Q: The target is a rhodanese-like domain-containing protein from Ilyomonas limi: MRPAITKQEVQLLQQTNASVKMVDIRAIEEYEKQHIPRVMNIPAEHLNDNLIVFDREDIIVCICTHGKERSQQAAELLYHQGFKNTFYLLGGTAGWLNQETPLAKASTDISLLHLEAAMNNREN

The starting nanobody, numbered sequentially, is: QVQLVESGGGLVQAGGSLRLSCAASGRTFSLKAMGWFRQAQGKEREFVATIQLSDGATYYTNSVKGRFTISRDDATNTVYLQMNSLKPEDTAIYYCAAGDSDHIVYGFLAEYYEYWGQGTQVTVSS

This is the structural model for those sequences.
Amino acid sequence: MRPAITKQEVQLLQQTNASVKMVDIRAIEEYEKQHIPRVMNIPAEHLNDNLIVFDREDIIVCICTHGKERSQQAAELLYHQGFKNTFYLLGGTAGWLNQETPLAKASTDISLLHLEAAMNNREN
Amino acid sequence: QVQLVESGGGLVQAGGSLRLSCAASGRTFSLKAMGWFRQAQGKEREFVATIQLSDGATYYTNSVKGRFTISRDDATNTVYLQMNSLKPEDTAIYYCAAGDSDHIVYGFLAEYYEYWGQGTQVTVSS
Repeated sequence: MRPAITKQEVQLLQQTNASVKMVDIRAIEEYEKQHIPRVMNIPAEHLNDNLIVFDREDIIVCICTHGKERSQQAAELLYHQGFKNTFYLLGGTAGWLNQETPLAKASTDISLLHLEAAMNNREN
Repeated sequence: QVQLVESGGGLVQAGGSLRLSCAASGRTFSLKAMGWFRQAQGKEREFVATIQLSDGATYYTNSVKGRFTISRDDATNTVYLQMNSLKPEDTAIYYCAAGDSDHIVYGFLAEYYEYWGQGTQVTVSS
């Protein structure tokens, strides 16, 4: 099972030269109602037909509404297609848009949150 | 048990260059990433660069991109940080770190590195 990635981790990577591709895998109707700004939409059933948008070195972040089964399965699909740096966004679109600044300023606990999320997606 | 020994720090004028070295010894066969962090006085330790040992991929914090290059010598488990066009804000203690995780995100986070050197001071005068 592919691991989760948090908003804070994505934002950290965006301060580096890592190539981060965030992809919303929901249906276009869900995406158009509300989505993370500047994130592309490729509905999950079309991922295999659109692999050309990804490079092998990309850190790919699959996004659904809540960061549950759909985005986990999309990340697994991309991993098996050869994209080894594929993750799903913990909390999805809803979590990203609802997170406030205070967590980032307080969090010496980010690593505990990251471990908890990773362990939820794999054997402890 | 892995031991990391940094060398190459020192005093240099702005615009100058330094090359840091980090030699890993001991049970190094499990290592998957090596990287550099730095800590300026009064600040938290921050990520500088990492190299993934499986495929050689390198990553840098934006403030050093284009000026710093991380590289490795596979035969000796030694990692280098070539630091060019140094600025006073690069002044810090530089720490080498090594970890056994191939999870790429963990290469950017200090808490996921198991092994640390004692640090080497880099001071850039204006």

A: All structures and binding outcomes here are computed predictions, not measurements.

Q: What happens on changing the binder's aspartate 100 to leucine and leucine 109 to phenylalanine, both in CDR3?

A: Asp100 makes no lasting contact, while Leu109 rests against the target's helical Glu9 and Leu12. The candidate ranks higher and becomes the parent. The pose shifts, and Phe109 also reaches target Leu13. A larger ring plausibly covers these leucines better, though Leu100, still without contacts, may contribute.

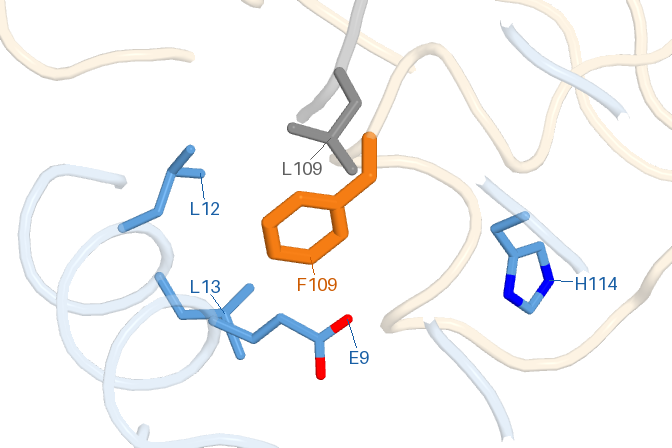
Leucine 109 to phenylalanine beside target Glu9, Leu12 and Leu13, with the old side chain gray, the new orange and the target blue. Only one of the repeated predictions is pictured each time, with dashes for its possible hydrogen bonds; the text counts only contacts that most of the models share.

Q: What about tyrosine 59 to leucine, in CDR2?

A: Tyr59 lies against Ala18 in a target loop. This candidate is predicted to bind far more weakly, with no reliable placement. Leucine may be a poor substitute for the broad ring and its hydroxyl.

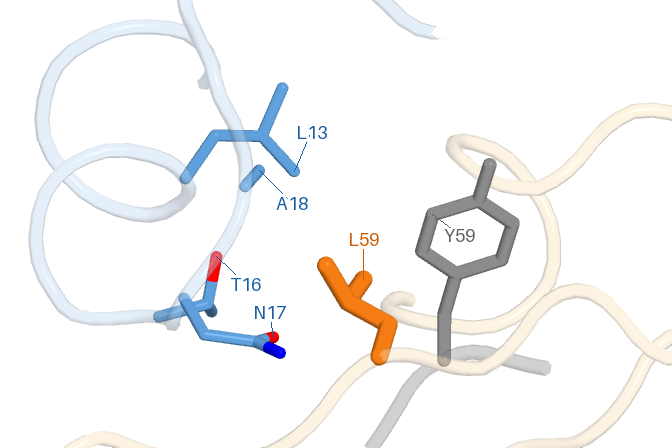
Tyrosine 59 to leucine, near target Thr16, Asn17 and Ala18.

Q: And alanine 33 to serine, isoleucine 104 to arginine and glutamate 111 to tyrosine?

A: Ala33, in CDR1, has no stable contact. In CDR3, Ile104 meets target Ile59 and Asn85, and Glu111 grazes target Ala118. The ranking is about level, so the parent stays. Arg104 loses Ile59 but keeps Asn85, adding a hydrogen bond involving the backbone, while Tyr111 meets target Leu113. Gains and losses may cancel.

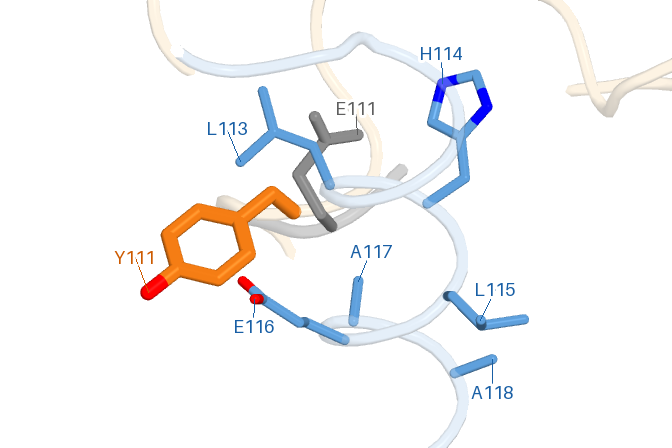
Glutamate 111 to tyrosine, beside target Leu113 through Ala118.

Q: How do phenylalanine 108 to tyrosine and glutamate 111 to arginine fare?

A: Phe108, in CDR3, sits against target Leu13, Thr16 and Ala18, while Glu111 is peripheral. The pair ranks far lower and has no dependable pose. A hydroxyl may be hard to accommodate on that largely nonpolar patch, but the charge reversal could also matter.

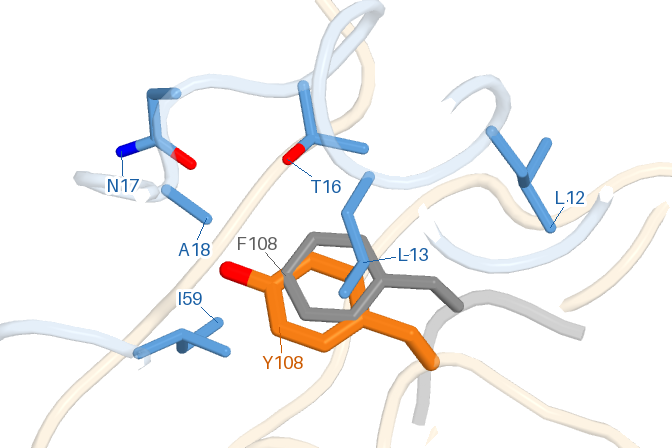
Phenylalanine 108 to tyrosine, near target Leu13, Thr16 and Ala18.

Q: What of tyrosine 106 to arginine with phenylalanine 108 to leucine?

A: Tyr106 only brushes target Pro3, whereas Phe108 covers the patch around target Leu13. Predicted binding is far weaker, and the placement is uncertain. Leucine may underfill the ring's space, or Arg106 may disturb CDR3.

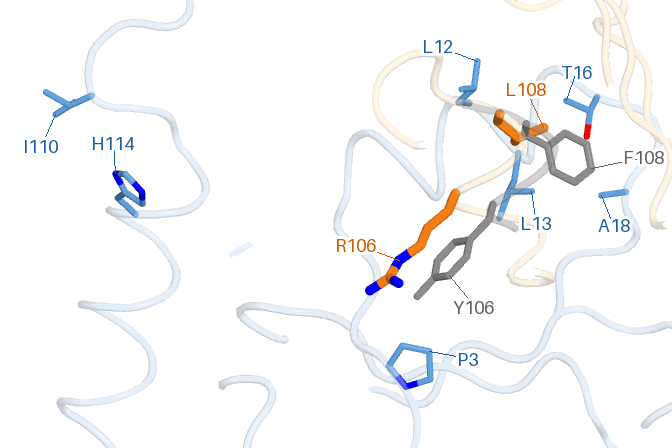
Phenylalanine 108 to leucine and tyrosine 106 to arginine, near target Pro3, Leu13, Thr16 and Ala18.

Q: Suppose we change aspartate 55 to threonine, tyrosine 59 to tryptophan and phenylalanine 109 to tyrosine?

A: Asp55, in CDR2, has no steady partner. Tyr59 touches target Ala18, and Phe109 covers target Glu9, Leu12 and Leu13. The candidate ranks far lower, without a trustworthy pose. Extra bulk at 59 or a hydroxyl beside the leucines could be responsible.

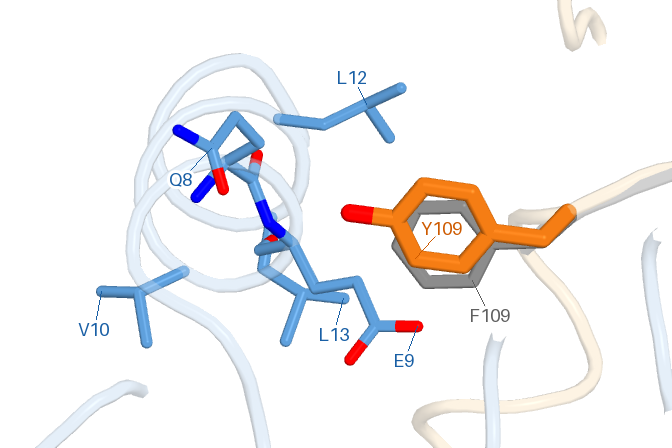
Phenylalanine 109 to tyrosine, overlaid on the parent's pose near target Glu9, Leu12 and Leu13.

Q: What about tyrosine 112 to arginine and tyrosine 115 to tryptophan, in CDR3?

A: Tyr112 hydrogen-bonds to target Glu9, and Tyr115 has no regular contact. This candidate is predicted to bind more weakly. The pose moves, Arg112 merely skims target His114, and Phe109 loses target Leu13. Those lost contacts are a likely cause, though Trp115 could act indirectly.

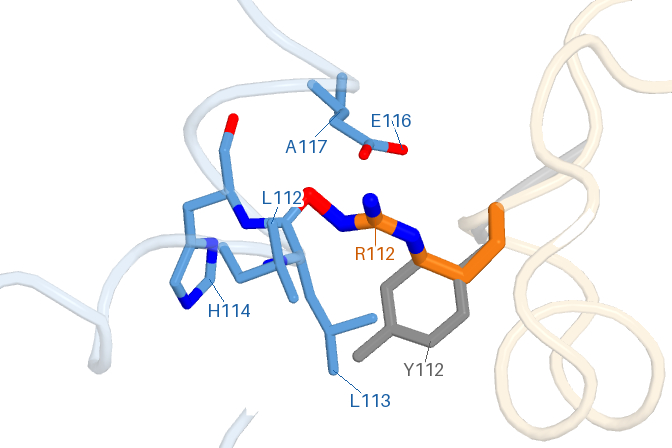
Tyrosine 112 to arginine, with the parent overlaid on the new pose near target Leu112, Leu113 and His114.

Q: And phenylalanine 108 to tyrosine, glutamate 114 to lysine and tyrosine 115 to isoleucine?

A: Of these CDR3 residues, only Phe108 steadily engages the target, at Leu13, Thr16 and Ala18. The candidate ranks far lower and cannot be placed reliably. Tyr108 now appears in two steep drops, which makes its hydroxyl a suspect without isolating it.

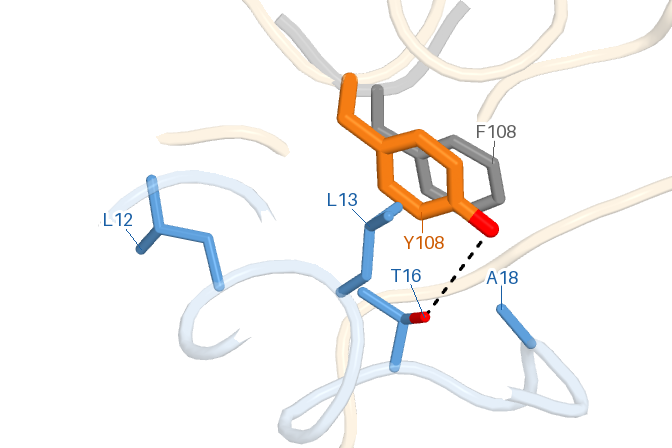
Phenylalanine 108 to tyrosine, beside target Leu12, Leu13, Thr16 and Ala18.

Q: What does tyrosine 115 to asparagine do alone?

A: Tyr115 has no consistent target partner. Predicted binding is essentially unchanged, and the parent is kept. Asn115 finds no partner either, suggesting that the ring here is dispensable.

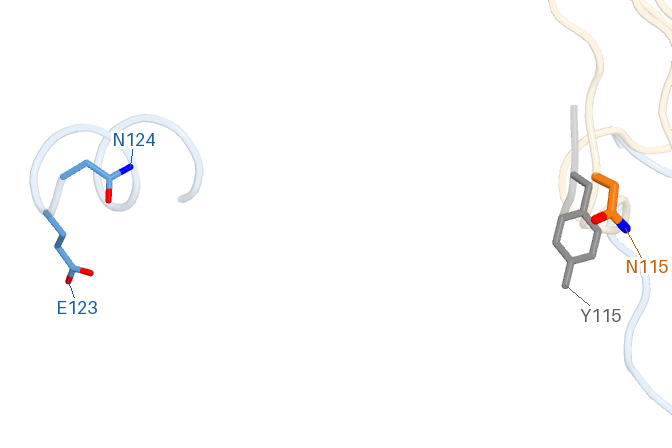
Tyrosine 115 to asparagine, with target Glu123 and Asn124.

Q: How about tyrosine 59 to isoleucine, valine 105 to isoleucine and phenylalanine 109 to lysine?

A: Tyr59 meets target Ala18, and Phe109 the target's helix. Val105, in CDR3, nestles among target Ile5, Leu13, Ile59 and Phe87. The candidate is predicted to bind far more weakly, with no settled pose. It removes two rings, may crowd a hydrophobic cluster and brings charge toward leucines, so the cause is unresolved.

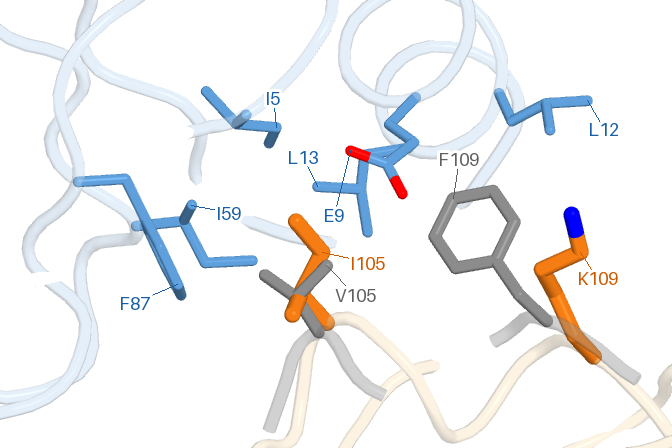
Valine 105 to isoleucine and phenylalanine 109 to lysine, near target Glu9, Leu12, Leu13, Ile59 and Phe87.

Q: What happens with isoleucine 104 to tyrosine?

A: Ile104 leans on target Ile59 and Asn85. The candidate ranks higher and is the new parent. Tyr104 keeps both contacts and hydrogen-bonds to the backbone of target Glu57, so a ring tipped with a hydroxyl seems to suit this partly polar site.

The pose also shifts. Val105 gains target Asn85 but loses Leu13, Tyr112 contacts target Leu112 and bonds to its backbone, and Tyr59 leaves target Ala18.

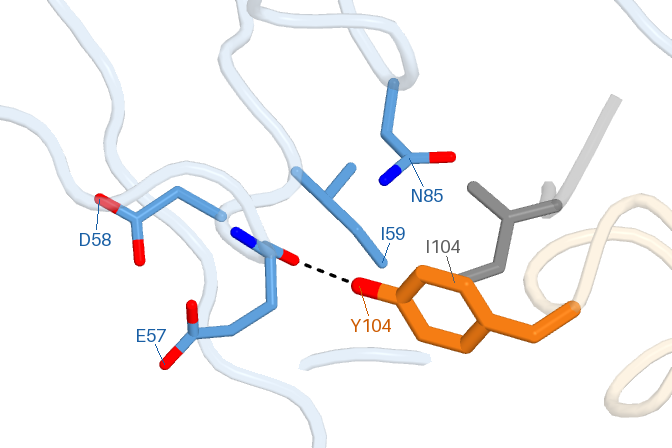
Isoleucine 104 to tyrosine, beside target Glu57, Asp58, Ile59 and Asn85.

Q: And tyrosine 104 to histidine?

A: Tyr104 holds the target's Glu57 backbone, Ile59 and Asn85. Histidine ranks far lower, leaving the pose undetermined. Losing the hydrogen bond cannot be the whole story, since isoleucine lacks it too. Histidine may offer neither tyrosine's reach nor the nonpolar surface of isoleucine or arginine's long stem.

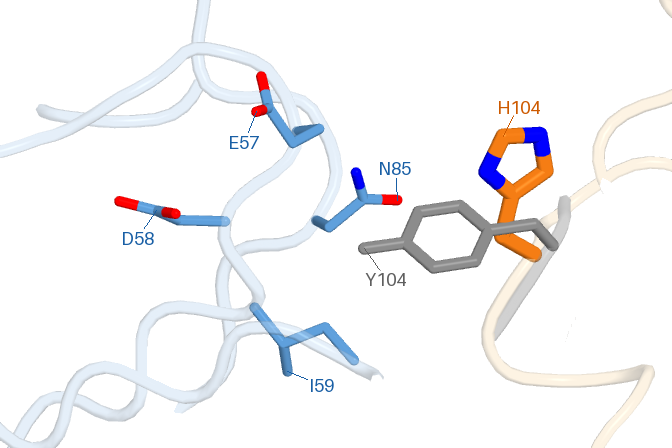
Tyrosine 104 to histidine, overlaid on the parent's pose near target Glu57, Ile59 and Asn85.

Q: What if tyrosine 104 to histidine comes with phenylalanine 109 to valine?

A: Tyr104 has those same partners, and Phe109 touches target Glu9, Leu12, Leu13 and Leu112. Binding is predicted to be far weaker, with no credible placement. His104 alone produces such a drop, so this says little about valine.

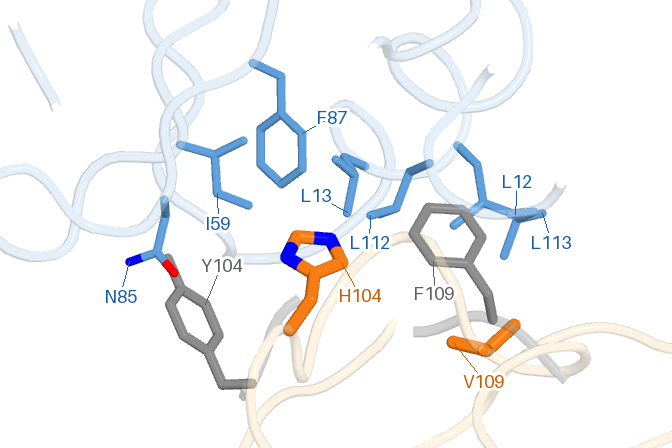
Tyrosine 104 to histidine and phenylalanine 109 to valine, overlaid on the parent's pose near target Leu12, Leu13, Ile59 and Asn85.

Q: What about alanine 33 to serine, histidine 103 to asparagine and glycine 107 to serine?

A: Ala33 and Gly107 have no persistent contacts, and His103, in CDR3, grazes target Lys84 and Asn85. The candidate is predicted to bind more tightly and becomes the parent. Asn103 touches the same pair just as lightly, and neither serine gains a partner, so contacts do not explain the improvement.

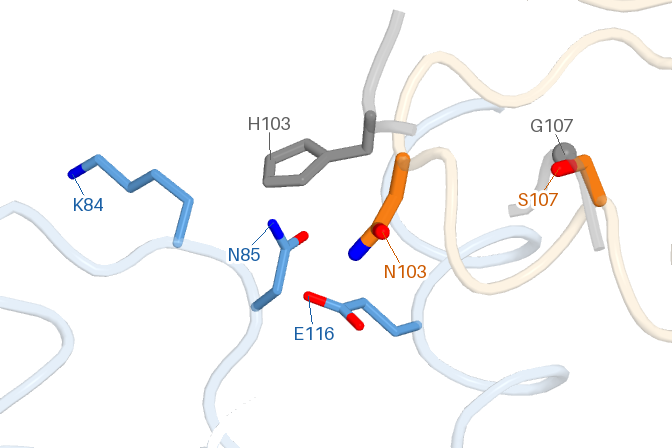
Histidine 103 to asparagine and glycine 107 to serine, with target Lys84, Asn85 and Glu116.

Q: And tyrosine 113 to methionine, in CDR3?

A: Tyr113 makes no steady contact. The candidate ranks about the same and is not carried forward. Met113 also stays clear of the target. Val105 regains target Leu13 and Tyr112 bonds to target Glu9, with no evident benefit.

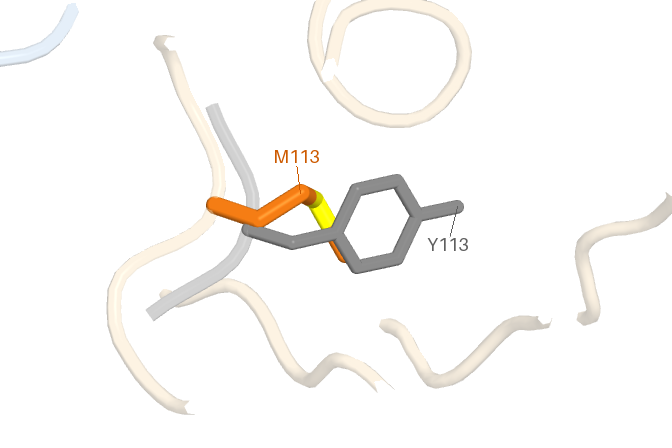
Tyrosine 113 to methionine, with no target residue close enough to draw.

Q: Which design ranks best overall?

A: The one carrying Ser33, Leu100, Asn103, Tyr104, Ser107 and Phe109. It ranks far higher than the start, with a moderately confident predicted interface: QVQLVESGGGLVQAGGSLRLSCAASGRTFSLKSMGWFRQAQGKEREFVATIQLSDGATYYTNSVKGRFTISRDDATNTVYLQMNSLKPEDTAIYYCAAGLSDNYVYSFFAEYYEYWGQGTQVTVSS

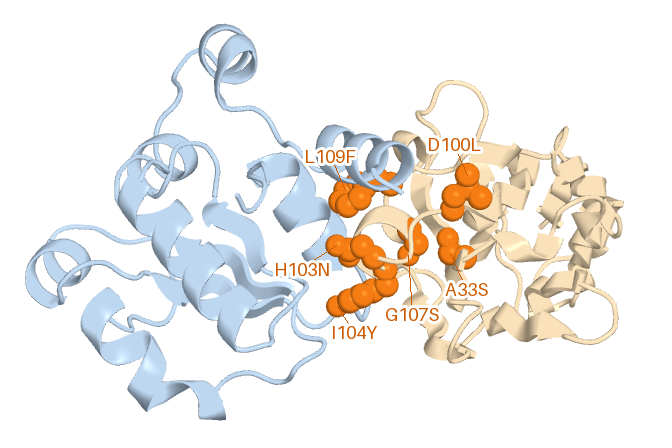
The final complex, with the target pale blue, the binder pale orange and the changed side chains as orange spheres.

Q: What does this target want from a binder?

A: The predictions favor a largely hydrophobic CDR3 face. Phe108 and Phe109 cover the target's Leu12 and Leu13 region, and compact Val105 meets target Ile59, Asn85 and Phe87. Position 104 does best with tyrosine, which combines packing with a bond to the target's Glu57 backbone.

Binder Tyr59, now against target Asn17, appears worth keeping, as does Tyr112. Framework Tyr60, Thr61 and Asn62 hydrogen-bond to target Gln15 and Asn17, flanked by Phe47 and Lys65, though none of these is varied. Binder Glu111 sits near the like-charged target Glu9, but no candidate shows that replacing it helps.

The predictions argue most clearly against leucine at 59 and histidine at 104. Smaller or more polar residues at 108 and 109 also look unfavorable, although that evidence comes from combined changes. Positions 113 and 115 tolerate losing their rings.